# Fitting an antibody to a ParB/Sulfiredoxin domain protein

The starting design is an antibody Fv, a paired heavy-chain and light-chain variable domain, set against a ParB/Sulfiredoxin domain-containing protein from Gammaproteobacteria. All structures and binding effects here are computed, and none has been measured in a laboratory.

Target sequence: MLCAKPITLVDIDAIRPNEEVYAEQVDWLVNKIADEKIWRIPLTLDKDSLSIMDGHHRRTAALRLRLKRIPCLLLDYHEVDFISTHPSMQVTPLLVREFSLQGRLFPPKSTRHVFYGPLPTCNISLSLLRG

Starting design: VH: EVQLVESGGGLVQPGRSLRLSCAASGFTLSHYAQHWVRQAPGKGLEWVSGIFGIRRITGYADSVKGRFTISRDNAKNSLYLQMNSLRAEDTALYYCAKFDLGYSEDYRPNVVWGQGTMVTVSS VL: DIQMTQSPSSVSASVGDRVTITCRATQGSSYWLAWYQQKPGKAPKLLIYAADDLASGVPSRFSGSGSGTDFTLTISSLQPEDFATYYCQQHGNVPLTFGGGTKVEIK

Folding the sequences together gives this model.
């Protein structure tokens, strides 16, 4: 159950993106998170590589908010269904990990990760994430 | 354009069966969660059943468990509800809907409802 | 199973009034609470998701609040088009459940 998994505060510099983001969506998230003053839902990361499964826009928003850490769930790809949504190529979890480790980015919305259960809420104060 | 169109409703006698269909366009059903939600005349909304993701994980309300079966045909991009052993209390407008259990905050949700198809169970 | 108790069951109000609708979940508190608006003969329309996030295209006079078991929908200044029935829904736990509805009538 996703709700039973521990939430880990991960240094933002250790989190490895693999997709580009939409600037307008990042702007919206920056304003939303700053207004709420809490981090509500953890990012999901591959536990081995710290590659993002879900949360590319929120990681970028966290950089703009000058956060040092982000609440994350660390998952195994065996726990997640993966869908390639890239327009012209078949993306795989291995390729996601490879791009993340190389600092390379797919276009936005190249992947979809399906979690069979609601993501837990954490409601962590942004002040704890800055220092 | 994302659309859901229900069909297959009608008048049936108690104890009989009916199969509802929901044709989806503008998105791939297997990538998302889908649900049947019903509303008896003059009453509130009641979740009936859901089918989730590639693995086709299903859930049912207690009131329909054992009698109704949700299914999906990915080739036809269509959702179905097989309703067996129908009872008068199953009389309702049945909606097909697309919404996820928990939402990622990276994107605003895309929630879509059909227009509904009426099922009337009476003798 | 999580049951949703919604109150009031109806409210009669004038244009410009502030309207507050509450929704209480039983055990197994859920942050994943949505608010829907439904007009006669129409499918439900999502207003609020995740307790307090406005859906796309929803006017700012609508707001949601709460967490755990107690949730509130507020319409800050009621408009004529807001005459409708409102439902809360938890969507974090199967079976998914709706509140009983609140009918908002224009006085």
């Amino acid at each position: 159950m996703l709700c039973a998994k521990p939430i880990t505060l991960v240094d933002i510099d250790a989190i490895r993106p693999n997709e580009e983001v939409y600037a307008e969506q990042v702007d919206w998230l920056v304003n939303k998170i700053a207004d709420e003053k809490i981090w509500r839902i953890p990012l999901t990361l591959d536990k081995d590589s710290l590659s993002i499964m879900d949360g590319h826009h929120r990681r970028t928003a966290a950089l703009r908010l000058r956060l040092k850490r982000i609440p994350c769930l660390l998952l195994d790809y065996h726990e997640v269904d993966f869908i390639s949504t890239h327009p012209s190529m078949q993306v795989t979890p291995l390729l996601v990990r490879e791009f993340s480790l190389q600092g390379r980015l797919f276009p936005p919305k190249s992947t979809r990760h399906v979690f069979y259960g609601p993501l837990p809420t954490c409601n962590i104060s942004l002040s704890l994430l800055r220092g | 354009e994302v659309q859901l169109v229900e069909s297959g409703g009608g008048l049936v006698q108690p104890g009989r069966s009916l199969r509802l269909s929901c044709a989806a366009s503008g998105f791939t059903l297997s990538h998302y969660a889908q649900h049947w939600v019903r509303q008896a005349p003059g009453k509130g909304l009641e979740w009936v059943s859901g089918i989730f993701g590639i693995r086709r994980i299903t859930g049912y309300a207690d009131s329909v468990k054992g009698r109704f079966t949700i299914s999906r045909d990915n080739a036809k991009n269509s959702l179905y509800l097989q309703m067996n052993s129908l009872r008068a209390e199953d009389t309702a407008l049945y909606y097909c809907a697309k919404f996820d259990l928990g939402y990622s905050e990276d994107y605003r949700p895309n929630v879509v409802w059909g227009q509904g198809t009426m099922v009337t169970v009476s003798s | 199973d999580i049951q949703m108790t919604q109150s009031p069951s109806s409210v009669s109000a004038s244009v410009g009034d502030r309207v507050t609708i509450t929704c209480r979940a039983t055990q197994g508190s859920s942050y994943w609470l949505a608010w829907y608006q439904q007009k006669p003969g129409k499918a439900p329309k999502l207003l609020i998701y995740a307790a307090d996030d406005l859906a796309s295209g929803v006017p700012s006079r609508f707001s949601g609040s709460g967490s755990g078991t107690d949730f509130t929908l507020t319409i800050s200044s009621l408009q004529p088009e807001d005459f409708a029935t409102y439902y809360c829904q938890q969507h974090g736990n199967v079976p998914l459940t709706f509140g009983g509805g609140t009918k908002v009538e224009i006085k």

Numbering runs sequentially along each chain, without an antibody numbering scheme. Antibody residues carry a chain label, and all others belong to the target.

CDR-H1 and CDR-H2 lie against the target's strand residues Asp81, Ile83 and Arg112 and the loop residue Tyr116. CDR-H3 reaches Lys32, Arg40 and the stretch from Asp54 to Arg58. CDR-L2 faces the mixed charges of Lys32, Glu36 and Arg40, while CDR-L1 meets the loop from Pro118 to Thr121.

## The heavy-chain loops and their neighbours

What does heavy-chain I54P do in CDR-H2? The predicted binding is essentially unchanged, so the start remains the working design. Like isoleucine, proline rests against Asp81 and Ile83, and it also reaches Val114. Some light-chain polar contacts with Arg40 fade, but either nonpolar side chain seems able to cover this patch.

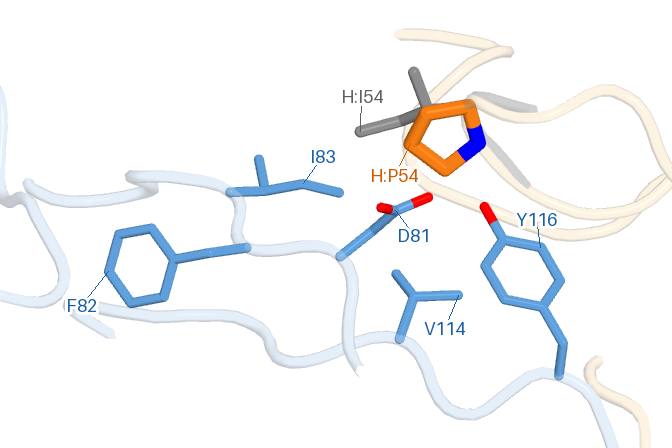
Heavy-chain I54P near Asp81, Ile83 and Val114, with the old side chain in gray, the new one in orange and target residues in blue. Throughout, dashed lines are the polar contacts of just the one model drawn; the discussion ignores those that don't recur across predictions.

How does heavy-chain D106S fare in CDR-H3? It is predicted to weaken binding and is dropped. The aspartate accepts hydrogen bonds from the backbone of His56, His57 and Arg58, and forms a salt bridge with Arg58. Serine only grazes His56 and Lys109. Backbone NH groups at the start of a helix make a good nest for a carboxylate, which a short, neutral hydroxyl probably cannot fill.

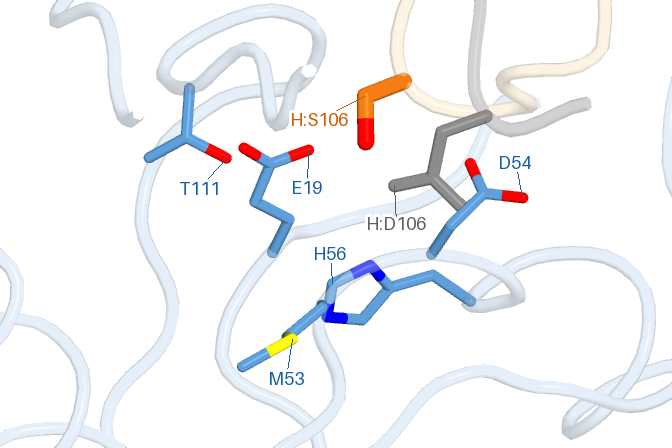
Heavy-chain D106S near Asp54 and His56, with the old binder laid onto the new pose.

What follows from heavy-chain R55Y/R108M together with light-chain D52E? This variant is far less likely to bind, by the model, and is discarded. Originally, heavy-chain Arg55 pairs with Asp81, heavy-chain Arg108 lies against Trp28, and light-chain Asp52 pairs with Arg40. The variant has no reliable placement, so its contacts cannot tell us which substitution matters.

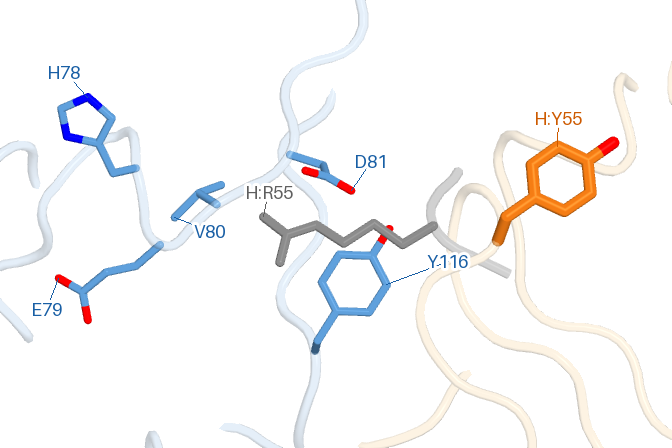
Heavy-chain R55Y near Asp81 and Tyr116, with the variant laid onto the earlier design's pose.

And heavy-chain I54L/R55I/R108Y? It scores far below the working design, again without settling into a trustworthy pose. Both triple variants remove the arginines facing Asp81 and Trp28. That makes those losses suspects, although neither variant separates them.

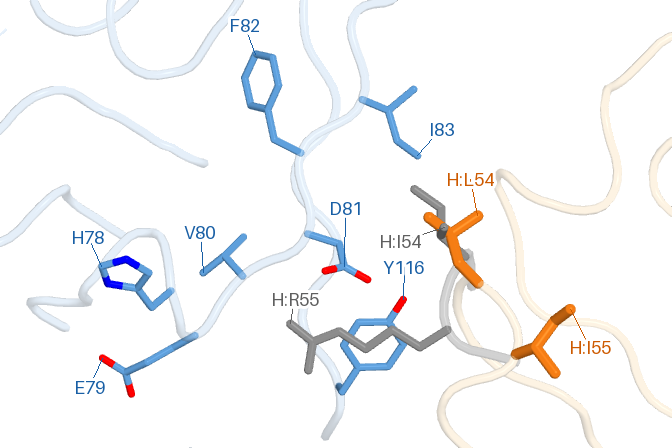
Heavy-chain I54L/R55I near Asp81, Ile83 and Tyr116, with the variant laid onto the earlier design's pose.

## Around Glu36, Arg40 and Asp81

What happens with light-chain D52N in CDR-L2? It is predicted to strengthen binding and becomes the working design. Aspartate forms a salt bridge with Arg40 but sits close to the like charge of Glu36. Asparagine can both donate and accept hydrogen bonds, and it bonds to both residues, plausibly turning a repulsion into an attraction. Nearby, light-chain Ser30 gains a hydrogen bond to Thr121, and light-chain Tyr31 trades its bond to Arg40 for one to Asn123.

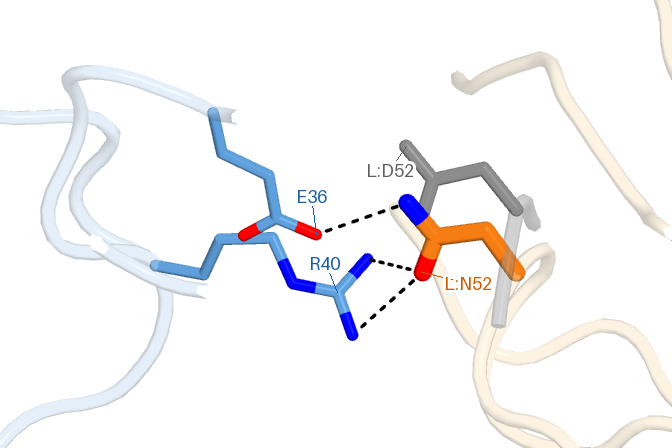
Light-chain D52N beside Glu36 and Arg40.

Where does heavy-chain S104F with light-chain Y31E/N52Q leave the design? It underperforms in silico and is set aside. Heavy-chain Phe104 touches Phe115 but gives up the serine's hydrogen bond to Asp54. Light-chain Gln52 leans on Arg40 without the asparagine's hydrogen bonds. Light-chain Glu31 gains a salt bridge to Arg40 while heavy-chain Glu105 loses its own, so the acids may compete. No single substitution can be blamed.

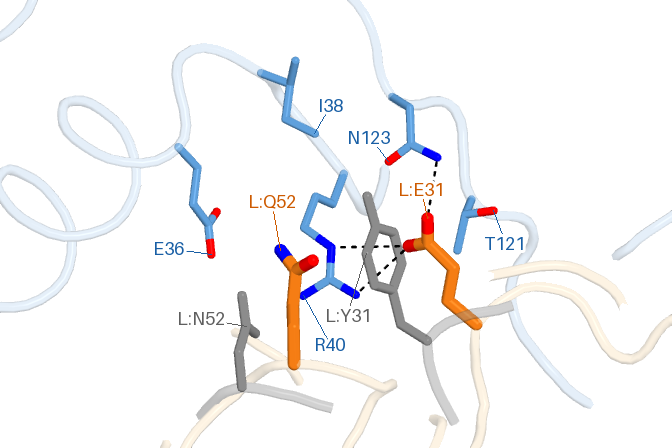
Light-chain Y31E/N52Q near Glu36, Arg40, Thr121 and Asn123.

What is the effect of heavy-chain E105L in CDR-H3? The variant is predicted to bind worse, so glutamate stays. Leucine lies against Ile41 and Arg58 but cannot replace the salt bridges to Lys32 and Arg40. Glutamate also sits near Glu36, yet here the positive partners appear to outweigh that repulsion.

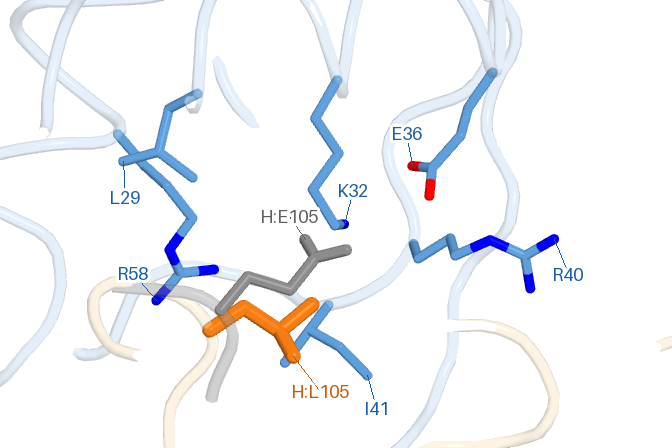
Heavy-chain E105L among Lys32, Glu36, Arg40, Ile41 and Arg58.

How does heavy-chain R55Q compare on its own? It scores below the working design and is not kept. Glutamine preserves the contact with Tyr116 but loses the salt bridge to Asp81, and the light-chain Ser30 bond to Thr121 also disappears. A long polar side chain seems insufficient here without the positive charge.

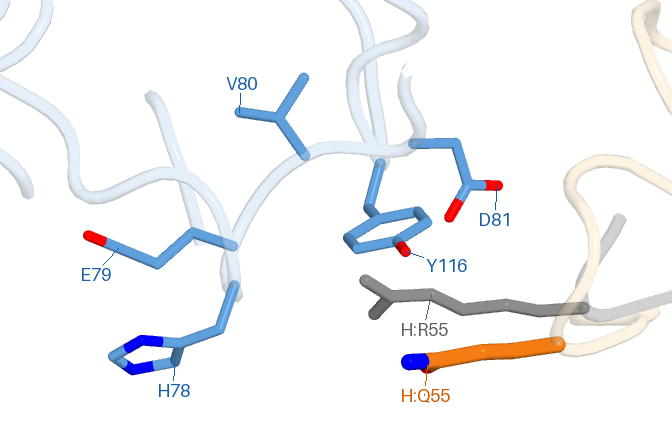
Heavy-chain R55Q beside Asp81 and Tyr116.

What about heavy-chain F52W/R55M/E105L? It is predicted to bind far worse and is discarded. Heavy-chain Phe52 only brushes Tyr116, and tryptophan finds no lasting contact. Heavy-chain Met55 touches Asp81 and bonds to it through the backbone, while heavy-chain Leu105 again meets Ile41 and Arg58. The pose shifts, and losing salt bridges on separate sides of the interface may explain the size of the drop.

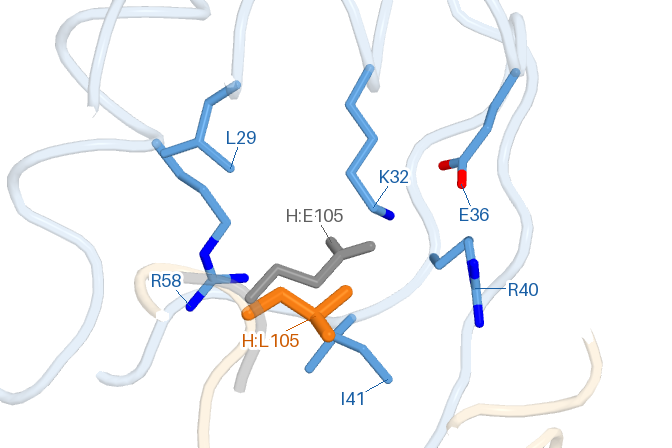
Heavy-chain E105L near Lys32, Arg40, Ile41 and Arg58.

## The loop from Tyr116 to Asn123 and its surroundings

What does light-chain S30Q do in CDR-L1? This variant is more likely to bind, by the model, and becomes the working design. Serine offers a hydrogen bond to Thr121. Glutamine keeps such a bond, adds one to the Thr121 backbone, and lies against Pro120 and Thr121. Its extra reach probably lets the amide use the loop's exposed backbone.

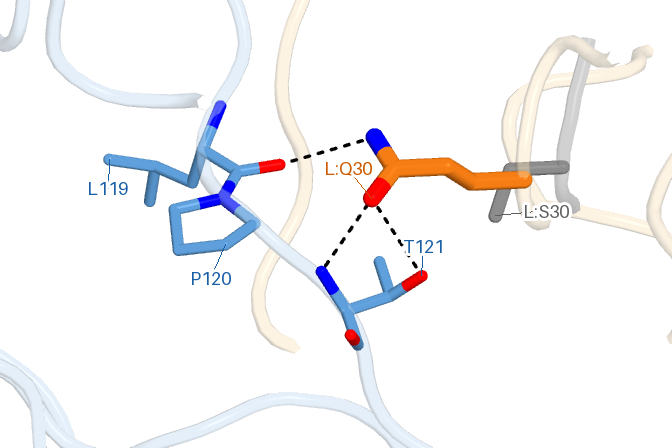
Light-chain S30Q beside Leu119, Pro120 and Thr121.

How does heavy-chain G53P fare in CDR-H2? It scores about level with the working design, so glycine stays. Glycine scarcely meets Tyr116, whereas proline touches Val114 and bonds to Tyr116 through its backbone. However, heavy-chain Ile54 and Arg55 lose their backbone bonds to Tyr116, so the gains and losses may cancel.

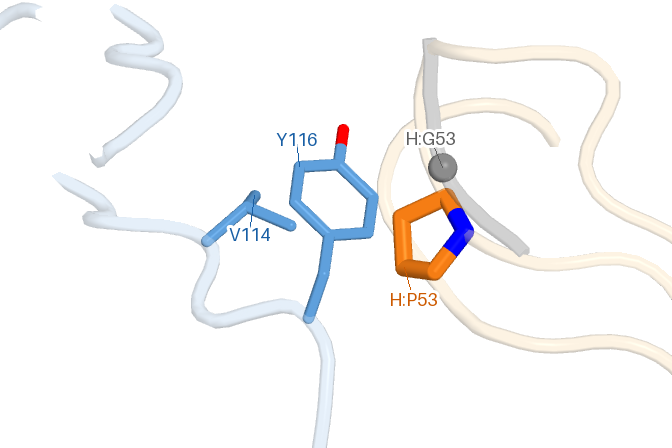
Heavy-chain G53P beside Val114 and Tyr116.

What comes of heavy-chain R108P with light-chain D53N/G92Y? The variant outperforms the working design in silico, and all three substitutions are carried forward. In CDR-L3, light-chain Tyr92 rests on Pro118, which glycine hardly reaches, and heavy-chain Tyr103 now covers Gly117, Pro118 and Leu119. Light-chain Asn53 stays against Trp28 and Lys32 but surrenders the aspartate's salt bridges to Lys32 and Arg40. Heavy-chain Pro108 leaves Trp28 and just skims Gln25.

The added aromatic packing may outweigh these losses, though no substitution is isolated. Heavy-chain Arg108 is evidently dispensable in this setting.

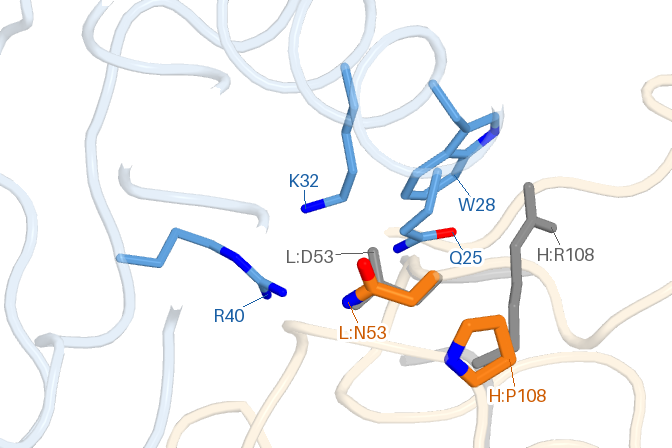
Light-chain D53N and heavy-chain R108P near Gln25, Trp28, Lys32 and Arg40.

## Across both chains

How does heavy-chain Y32N/D100I with light-chain Q30K compare? It is predicted to weaken binding greatly and is dropped. Heavy-chain Tyr32 and Asp100 hold Arg112 by packing and a salt bridge, respectively. Asparagine hardly reaches it, and isoleucine makes no stable target contact. Light-chain Lys30 loses the bond that glutamine now makes to the Leu119 backbone, and heavy-chain Tyr103 leaves that loop. Damage at either site could contribute.

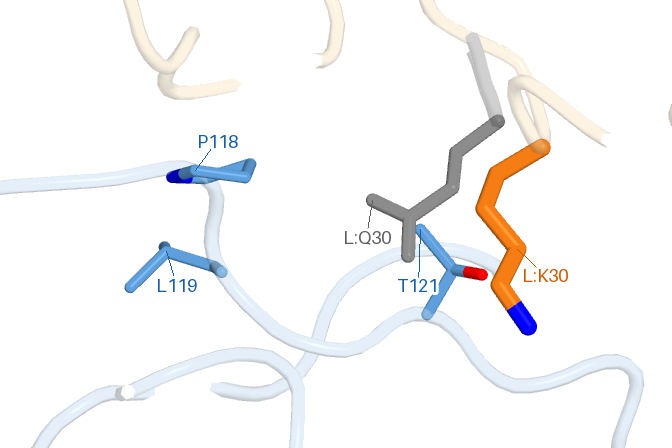
Light-chain Q30K near Pro118, Leu119 and Thr121.

What results from heavy-chain H31N/E105L with light-chain Y31I? It scores far below the working design and is not retained. Heavy-chain Asn31 preserves the histidine's contacts with Ile83 and Arg112. Leucine again removes the salt bridges to Lys32 and Arg40. Light-chain Ile31 touches Ile41 and Thr121 but lacks the tyrosine's packing on Arg40 and its bond to the Cys122 backbone. These losses plausibly compound the cost seen with E105L alone.

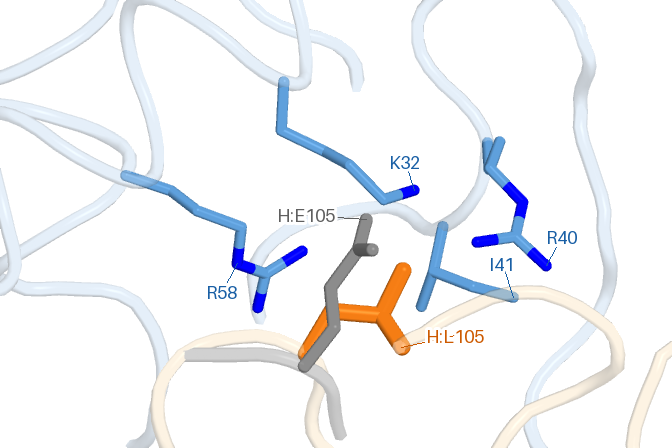
Heavy-chain E105L among Lys32, Arg40, Ile41 and Arg58.

What does light-chain N52L do? It is less likely to bind, by the model, so asparagine stays. The amide now hydrogen-bonds to Lys32, Glu36 and Arg40, whereas leucine merely leans on Arg40. Heavy-chain Tyr103 also loses some loop packing. Leucine is uncharged too, so asparagine's advantage probably involves its hydrogen bonding as well as its neutrality.

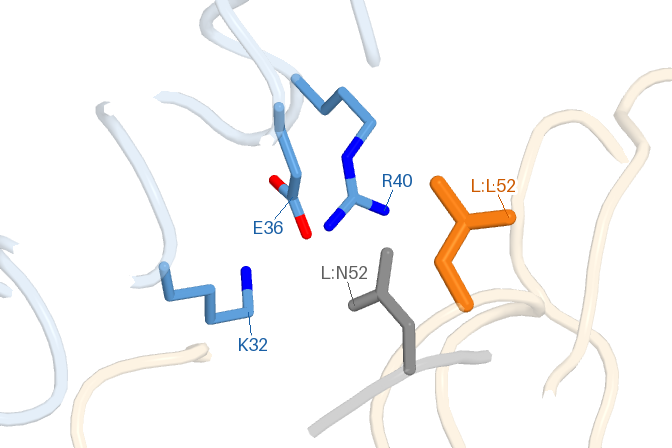
Light-chain N52L beside Lys32, Glu36 and Arg40.

And heavy-chain Y32F/R55Q/D106S? This variant is predicted to bind far worse, leaving the working design unchanged. Heavy-chain Phe32 still lies against Arg112. Heavy-chain Gln55 has a hydrogen bond to Asp81 in place of the salt bridge, and heavy-chain Ser106 loses the network around His56 to Arg58. R55Q and D106S each underperformed alone, so their combination probably accounts for much of the decline.

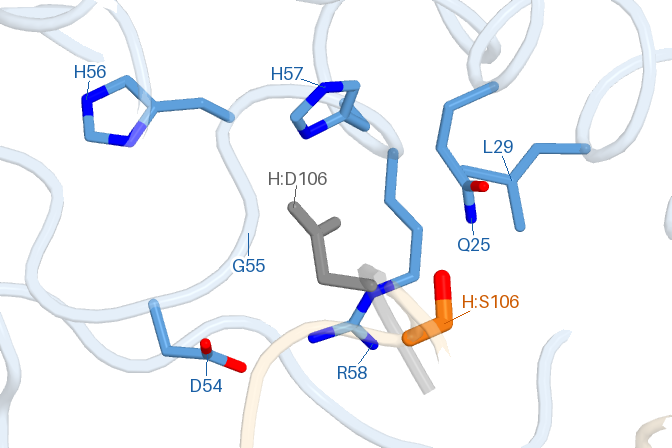
Heavy-chain D106S near Gln25, Gly55, His56, His57 and Arg58.

## The resulting interface

The best design combines heavy-chain R108P with light-chain S30Q/D52N/D53N/G92Y. It is predicted to bind far better than the start, with a confidently modelled interface.

Final design: VH: EVQLVESGGGLVQPGRSLRLSCAASGFTLSHYAQHWVRQAPGKGLEWVSGIFGIRRITGYADSVKGRFTISRDNAKNSLYLQMNSLRAEDTALYYCAKFDLGYSEDYPPNVVWGQGTMVTVSS VL: DIQMTQSPSSVSASVGDRVTITCRATQGSQYWLAWYQQKPGKAPKLLIYAANNLASGVPSRFSGSGSGTDFTLTISSLQPEDFATYYCQQHYNVPLTFGGGTKVEIK

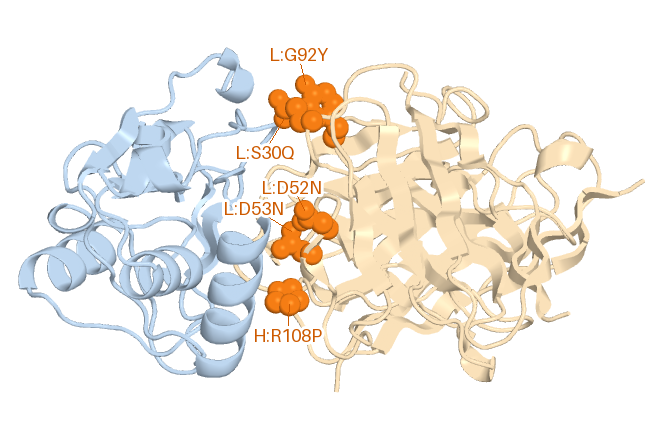
The whole final complex, with the target in pale blue, the binder in pale orange and side chains that differ from the start as orange spheres.

The predictions favor charged side chains at three heavy-chain positions: Asp106 in the His56 to Arg58 nest, Glu105 between Lys32 and Arg40, and Arg55 opposite Asp81. Heavy-chain Tyr32 and Asp100 against Arg112 also look worth keeping, though they were only changed as part of a group.

On the light chain, the predictions favor neutral amides: asparagine at position 52 for the mixed charges around Glu36, and glutamine at position 30 to reach the loop backbone near Thr121. Tyrosines at light-chain 92 and heavy-chain 103 appear to suit the surface around Pro118, on less direct evidence. Heavy-chain positions 53 and 54 each accept proline without a predicted gain.

The changes to avoid, by the model, are neutralizing the three heavy-chain charges, especially in combination, and placing an acid or a purely hydrophobic side chain at light-chain position 52.